Substitutions in a minibinder against an Alistipes DUF1573 protein

The surface this binder covers is made mostly of beta strands and their adjoining loops, with aromatic and aliphatic side chains lying among charged ones. The target is a DUF1573 domain-containing protein from unclassified Alistipes, possibly just one domain of it. Every structure and outcome here is computed, and none is measured.

Target sequence: MHGSTDTLRFGRLGSGEIAVLRFQLENTSAKPLVILSTQRSCGCISLDHDAQPLAPGQARTLEMTFDSRGEYGWQLKRMDLILSGAQKPLRIFVEADIE

Starting binder, 94 residues: NNEEDKRVRIGDDGEEDYEEQQQRIMRRMIRQLKKMFKRLKRFFRRHGRGGSRRELRRMMRMLKRMFMRQFDELFHDEDLPERFDNRMDELMNQ

Co-folded model of the target and the binder:
């Protein structure tokens, strides 16, 4: 709980910039988890996941991509990770300020 | 970005967490909108002629609409969009 977040902050982006943010996804549950799919509030964000199980206690580095083309100003997006082995999706928010 | 902002954890279950998360996100959006309104008001005060009052309100309504749209895209809770709208209307009247 401490030292974690549900929001990935890209900060200031130039309009038209395609940015990548690396983050760690950590399984703190007692079950192996698999990312089955993602659902996005915007096609402007994407995640480079695979089907490799994430063991209990394991963390994995993933890359979130934000495509700022056609966007301007402060933006907040949501991505849901559909997980095998979890009761509900994991909600991740993505924030950027596009200039 | 620091390492603390870059770690997402799985394992905290419960409907209450979604509601707390949603409320926290709403507060974040309202705070951001308040900042943008403050900047607009400062800009028109420094550069504005009197006719600018109508233009200021128009731009504030535009920002409100953009934020309402974003909030709706993030959440489809019928009650929360109305509460968010009411809070933003209060900001516009200040």
């Amino acid at each position: 709980m401490h030292g974690s977040t549900d929001t990935l902050r890209f900060g200031r982006l130039g309009s038209g910039e395609i940015a990548v943010l690396r983050f760690q996804l950590e399984n703190t549950s007692a079950k192996p988890l698999v990312i089955l799919s993602t659902q996005r509030s915007c096609g402007c964000i994407s995640l480079d996941h695979d089907a490799q199980p994430l063991a209990p206690g394991q963390a994995r580095t993933l890359e979130m991509t934000f495509d700022s083309r056609g966007e301007y100003g402060w933006q907040l997006k949501r991505m849901d990770l559909i997980l095998s082995g979890a009761q509900k999706p994991l909600r991740i928010f993505v924030e950027a300020d596009i200039e | 970005n620091n390492e603390e902002d870059k770690r997402v954890r799985i394992g905290d279950d419960g409907e209450e967490d979604y509601e707390e998360q949603q409320q926290r996100i709403m507060r974040r959006m309202i705070r951001q909108l308040k900042k943008m309104f403050k900047r607009l008001k400062r800009f028109f005060r420094r550069h504005g002629r009197g006719g600018s009052r109508r233009e200021l309100r128009r731009m504030m309504r535009m920002l409100k609409r953009m934020f309402m749209r974003q909030f709706d895209e993030l959440f489809h809770d019928e009650d929360l969009p109305e509460r968010f709208d009411n809070r933003m209307d209060e900001l516009m009247n200040q």

The binder's first strand pairs with the target backbone around Gln24 and Glu26, while its first two helices cover the target's Trp74, Leu76, Arg91 and Phe93. Each step makes one substitution in the parent, meaning the best design so far.

Step 1 changes isoleucine 25 to serine, and predicted binding is unchanged. In the first helix, isoleucine rests against the target's Phe93, whereas the small, polar serine only grazes Phe93 and Leu76. New contacts from binder residues Asp12 and Glu16 may offset the loss. The starting design remains the parent.

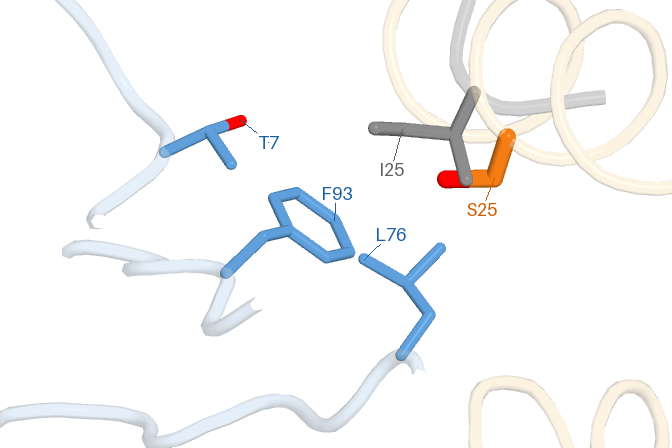
Isoleucine 25 to serine near target Thr7, Leu76 and Phe93, with the old side chain gray, the new one orange and target residues blue. Throughout, dashed lines are the polar contacts of just the one model drawn; only those that persist from model to model count as bonds in the text.

Step 2, arginine 24 to glutamate, performs on a par with the parent in silico. This first-helix position gives up a salt bridge to the target's Asp6 and hydrogen bonds to Thr5 instead. The bridge appears replaceable, but the substitution is not kept.

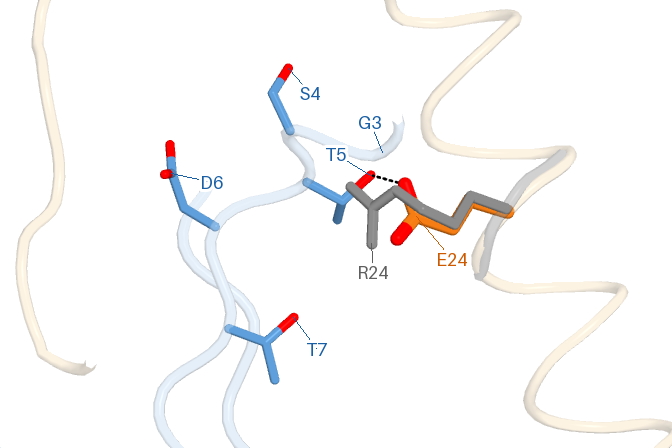
Arginine 24 to glutamate, with target Thr5, Asp6 and Thr7.

Step 3 takes tyrosine 18 to glutamine, and predicted affinity falls. From the first helix, tyrosine lies against the target's Lys88 and Arg91 and hydrogen bonds to the backbone of Pro89. Glutamine retains only the Arg91 contact, and the binder's Gln21 loses its bond to the Arg91 backbone. A broad ring probably suits these long basic side chains better, so tyrosine stays.

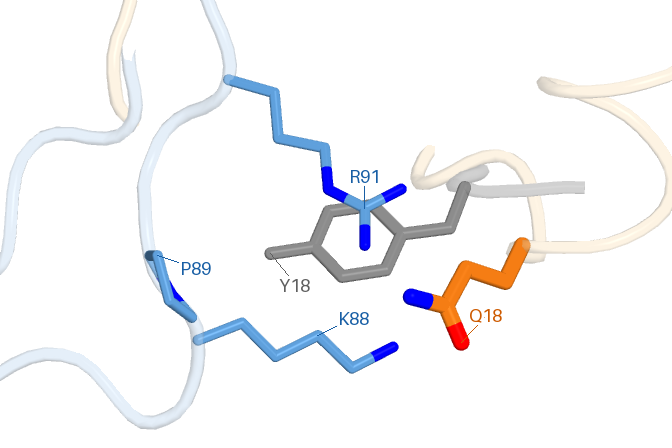
Tyrosine 18 to glutamine, with target Lys88, Pro89 and Arg91.

Step 4, methionine 66 to alanine, leaves predicted binding where it was. Neither side chain at this second-helix position holds a lasting contact with the target, which fits the result. The parent is retained.

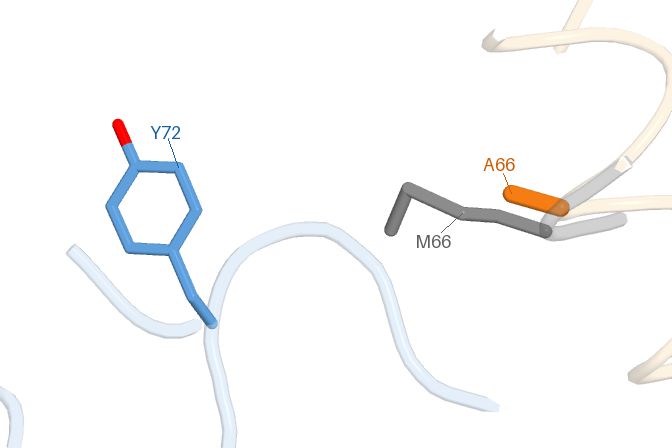
Methionine 66 to alanine, with target Tyr72.

In step 5, lysine 6 to glutamine is expected to be neutral. This strand residue moves from the target's Phe23 to Leu8 and Leu21 and adds a hydrogen bond to the Arg9 backbone. Its backbone pairing with Gln24 survives and may matter more than the side chain. Lysine stays.

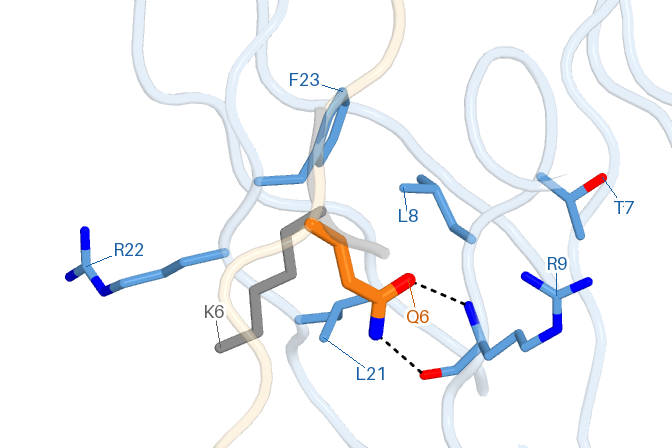
Lysine 6 to glutamine, with target Leu8, Arg9, Leu21 and Phe23.

Step 6 changes asparagine 1 to glutamate, with no real effect on predicted affinity. The binder's N-terminal residue does not engage the target in either form, so the added charge has no evident partner. It is not carried forward.

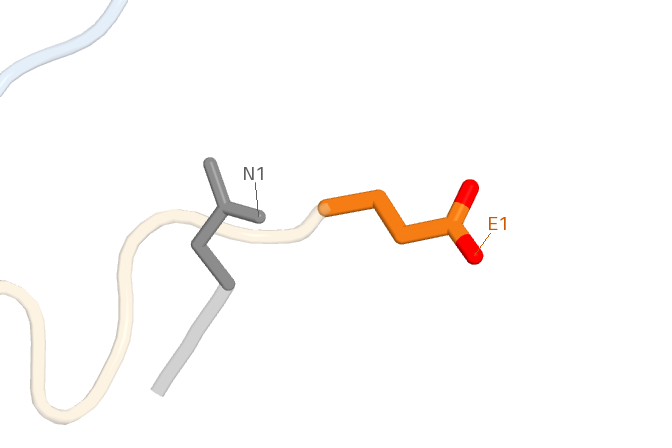
Asparagine 1 to glutamate, with the old binder overlaid on the new pose and no target residue near enough to draw.

Step 7, proline 81 to phenylalanine, outperforms the parent in silico. The position is in the third helix, and neither residue makes a persistent target contact, so the contacts do not explain the gain. Replacing proline, which has no backbone NH to donate, might steady the helix, but that is conjecture. This design becomes the parent.

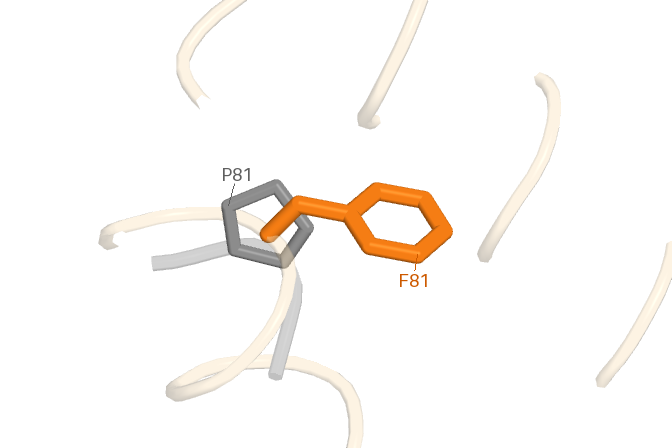
Proline 81 to phenylalanine, with no target residue near enough to draw.

Step 8 changes isoleucine 25 to arginine, and predicted binding is sharply reduced. Arginine still touches the target's Phe93, and it adds a salt bridge to Asp6 and a hydrogen bond to Thr7. However, the binder's Tyr18 loses its bond to the Pro89 backbone, and its Gln21 loses those to Asp6 and the Arg91 backbone. Since serine is tolerated here, the likely problem is a long, charged side chain disturbing its neighbors, more than the absence of isoleucine. The parent stands.

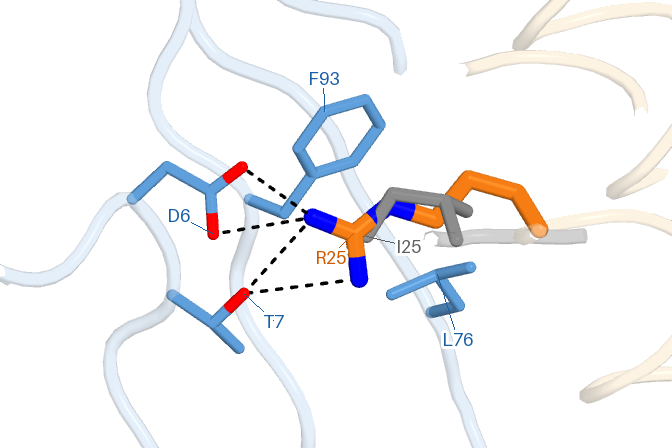
Isoleucine 25 to arginine, with target Asp6, Thr7, Leu76 and Phe93.

With step 9, isoleucine 10 to valine, predicted affinity holds level. This strand residue sits among the target's Leu25, Leu33 and Leu83. Valine exchanges Leu25 for Leu90 and drops a backbone bond to Ser29, but still pairs with Glu26 and Thr28. The hydrophobic patch seems to accept the smaller residue, though isoleucine is retained.

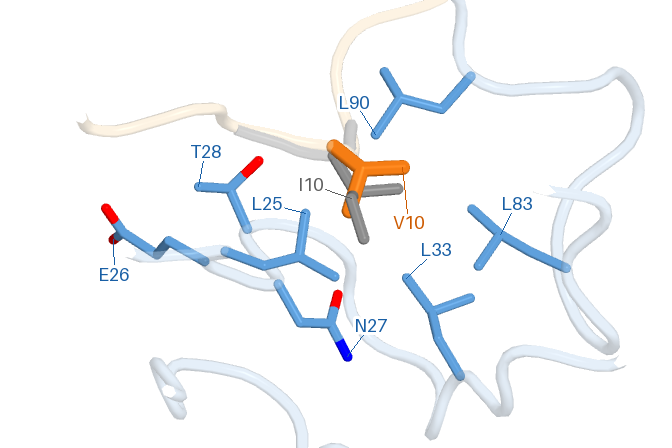
Isoleucine 10 to valine, with target Leu25, Glu26, Thr28, Leu33, Leu83 and Leu90.

Step 10, glutamine 22 to glutamate, is predicted to improve binding. In the first helix, a hydrogen bond to the target's Arg91 becomes a salt bridge, with almost no change in side-chain shape. The binder's Asp12 and Glu16 also gain loop contacts, but these appear in step 1 without a net benefit, so the charge pairing is the likelier cause. The new parent carries both Phe81 and Glu22.

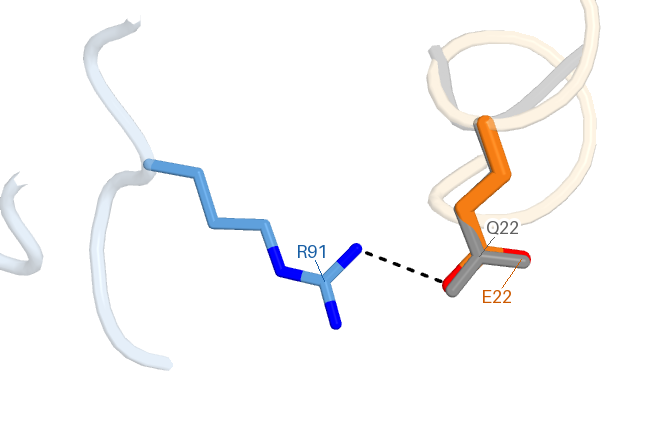
Glutamine 22 to glutamate, with target Arg91.

Step 11, arginine 7 to threonine, matches the parent in silico. The strand loses a salt bridge to the target's Glu26 and a backbone bond to Thr5, and threonine leans on Gln24 instead. Threonine's preference for strands may compensate, and the binder's Arg9 still pairs with Glu26. Arginine stays.

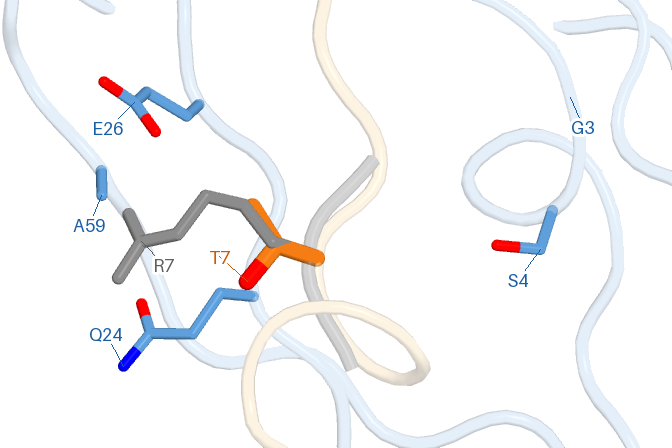
Arginine 7 to threonine, with target Ser4, Gln24 and Glu26.

Step 12, methionine 29 to tyrosine, is expected to hurt. Both side chains reach from the first helix to the target's Trp74 and Leu76. With tyrosine, though, the binder's Gln70 loses its hydrogen bonds to the backbone of those residues, and the binder's Leu74 leaves Phe93. The rigid ring plausibly displaces the second helix where flexible methionine fits, and the substitution is dropped.

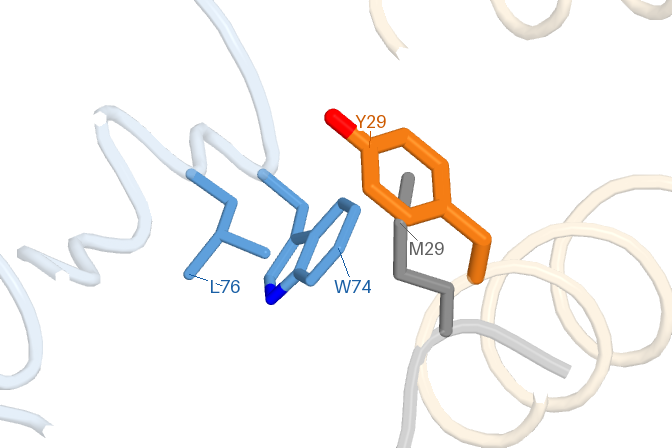
Methionine 29 to tyrosine, with target Trp74 and Leu76.

In step 13, arginine 28 to phenylalanine leaves predicted binding essentially unchanged. This first-helix arginine forms a salt bridge with the target's Glu95 but sits near the similarly charged Arg9. Phenylalanine removes both attraction and repulsion while touching those residues, Trp74 and Leu76. The effects may cancel, and the parent is kept.

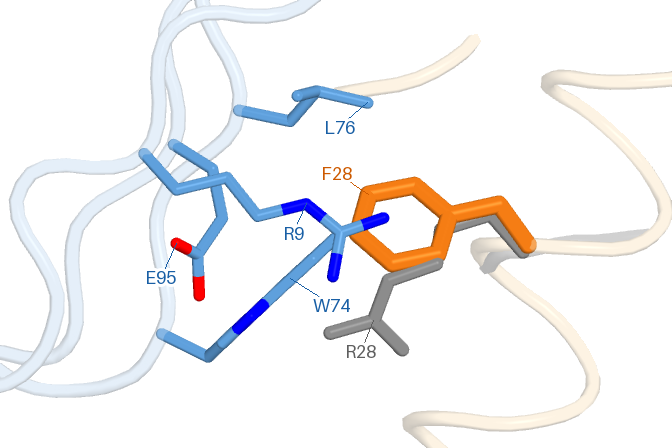
Arginine 28 to phenylalanine, with target Arg9, Trp74, Leu76 and Glu95.

Step 14, glutamine 32 to isoleucine, is expected neither to help nor to hurt. Both residues lie against the target's Trp74 from the first helix, so extra hydrophobicity seems to add little here. Glutamine stays.

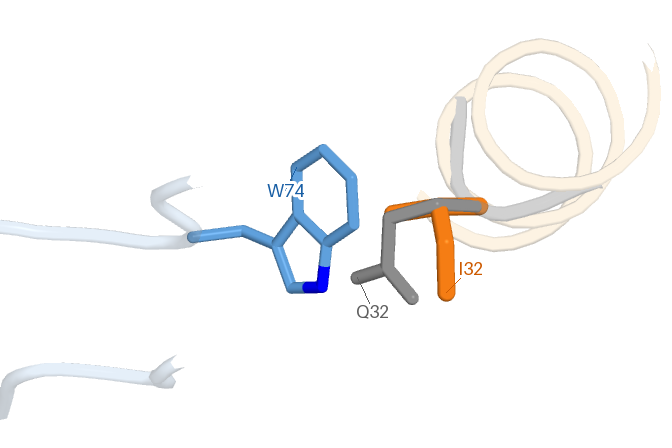
Glutamine 32 to isoleucine, with target Trp74.

Step 15 changes glutamate 73 to alanine, and predicted affinity is about the same. From the second helix, glutamate only brushes the target's Ser41 and Lys77, and alanine just Ser41. There is apparently little to lose, and the parent carries on.

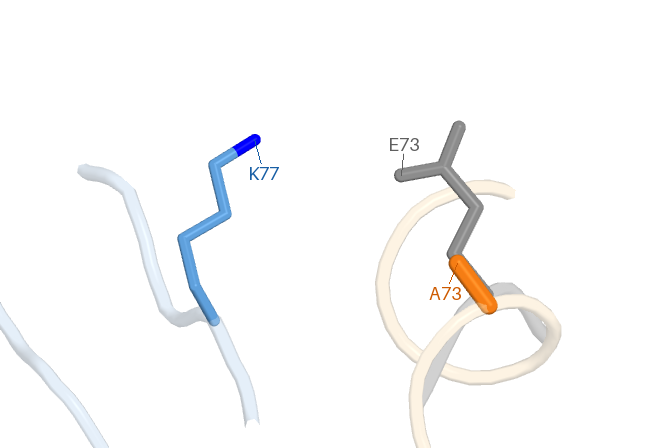
Glutamate 73 to alanine, with target Lys77.

Step 16, isoleucine 10 to tryptophan, performs much like the parent in silico. The ring keeps the target's Leu33 and Leu83, leaves Leu25 and reaches Ser29, Ala86 and Leu90, while the backbone still pairs with Glu26 and Thr28. Taken with valine, this suggests a site that accepts hydrophobic residues of very different sizes. Isoleucine stays.

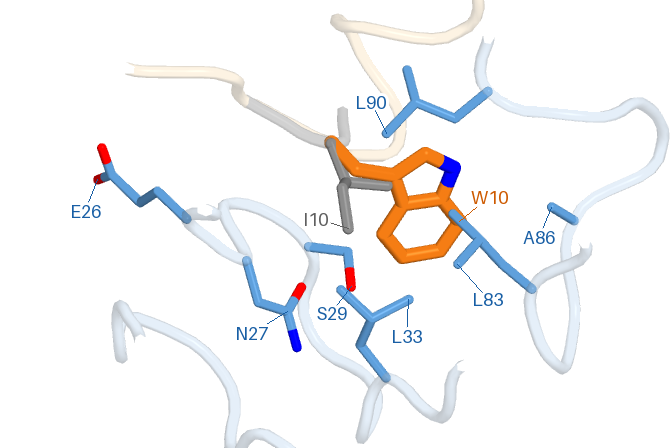
Isoleucine 10 to tryptophan, with target Glu26, Ser29, Leu33, Leu83, Ala86 and Leu90.

The best design overall comes from step 10 and combines proline 81 to phenylalanine with glutamine 22 to glutamate. It outperforms the starting design in silico, and its interface is predicted with confidence.

Final sequence: NNEEDKRVRIGDDGEEDYEEQEQRIMRRMIRQLKKMFKRLKRFFRRHGRGGSRRELRRMMRMLKRMFMRQFDELFHDEDLFERFDNRMDELMNQ

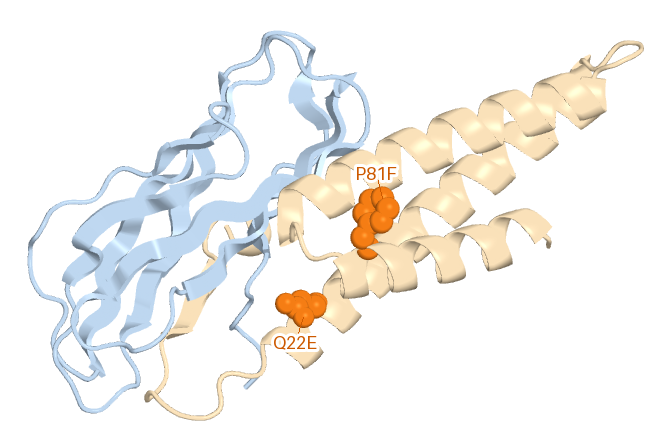
The final complex, with the target pale blue, the binder pale orange and the substituted side chains Glu22 and Phe81 as orange spheres.

For this target, the predictions favor a binder strand at positions 6 to 10 that pairs with the target backbone from Gln24 to Thr28, with a hydrophobic residue at 10 facing Leu33 and Leu83. In the first helix, they favor tyrosine at 18 against the target's Lys88 and Arg91, glutamate at 22 for Arg91, and flexible methionine at 29 against Trp74 and Leu76. The binder's Val8, Gln21, Phe67, Gln70, Leu74 and Phe75 also carry the modelled interface, although none is varied here. Away from it, phenylalanine is preferred to proline at 81.

The predictions disfavor glutamine at 18, tyrosine at 29 and especially arginine at 25. The last two add or keep contacts of their own while their neighbors lose hydrogen bonds to the target backbone, so a larger side chain is best judged by what happens around it as well.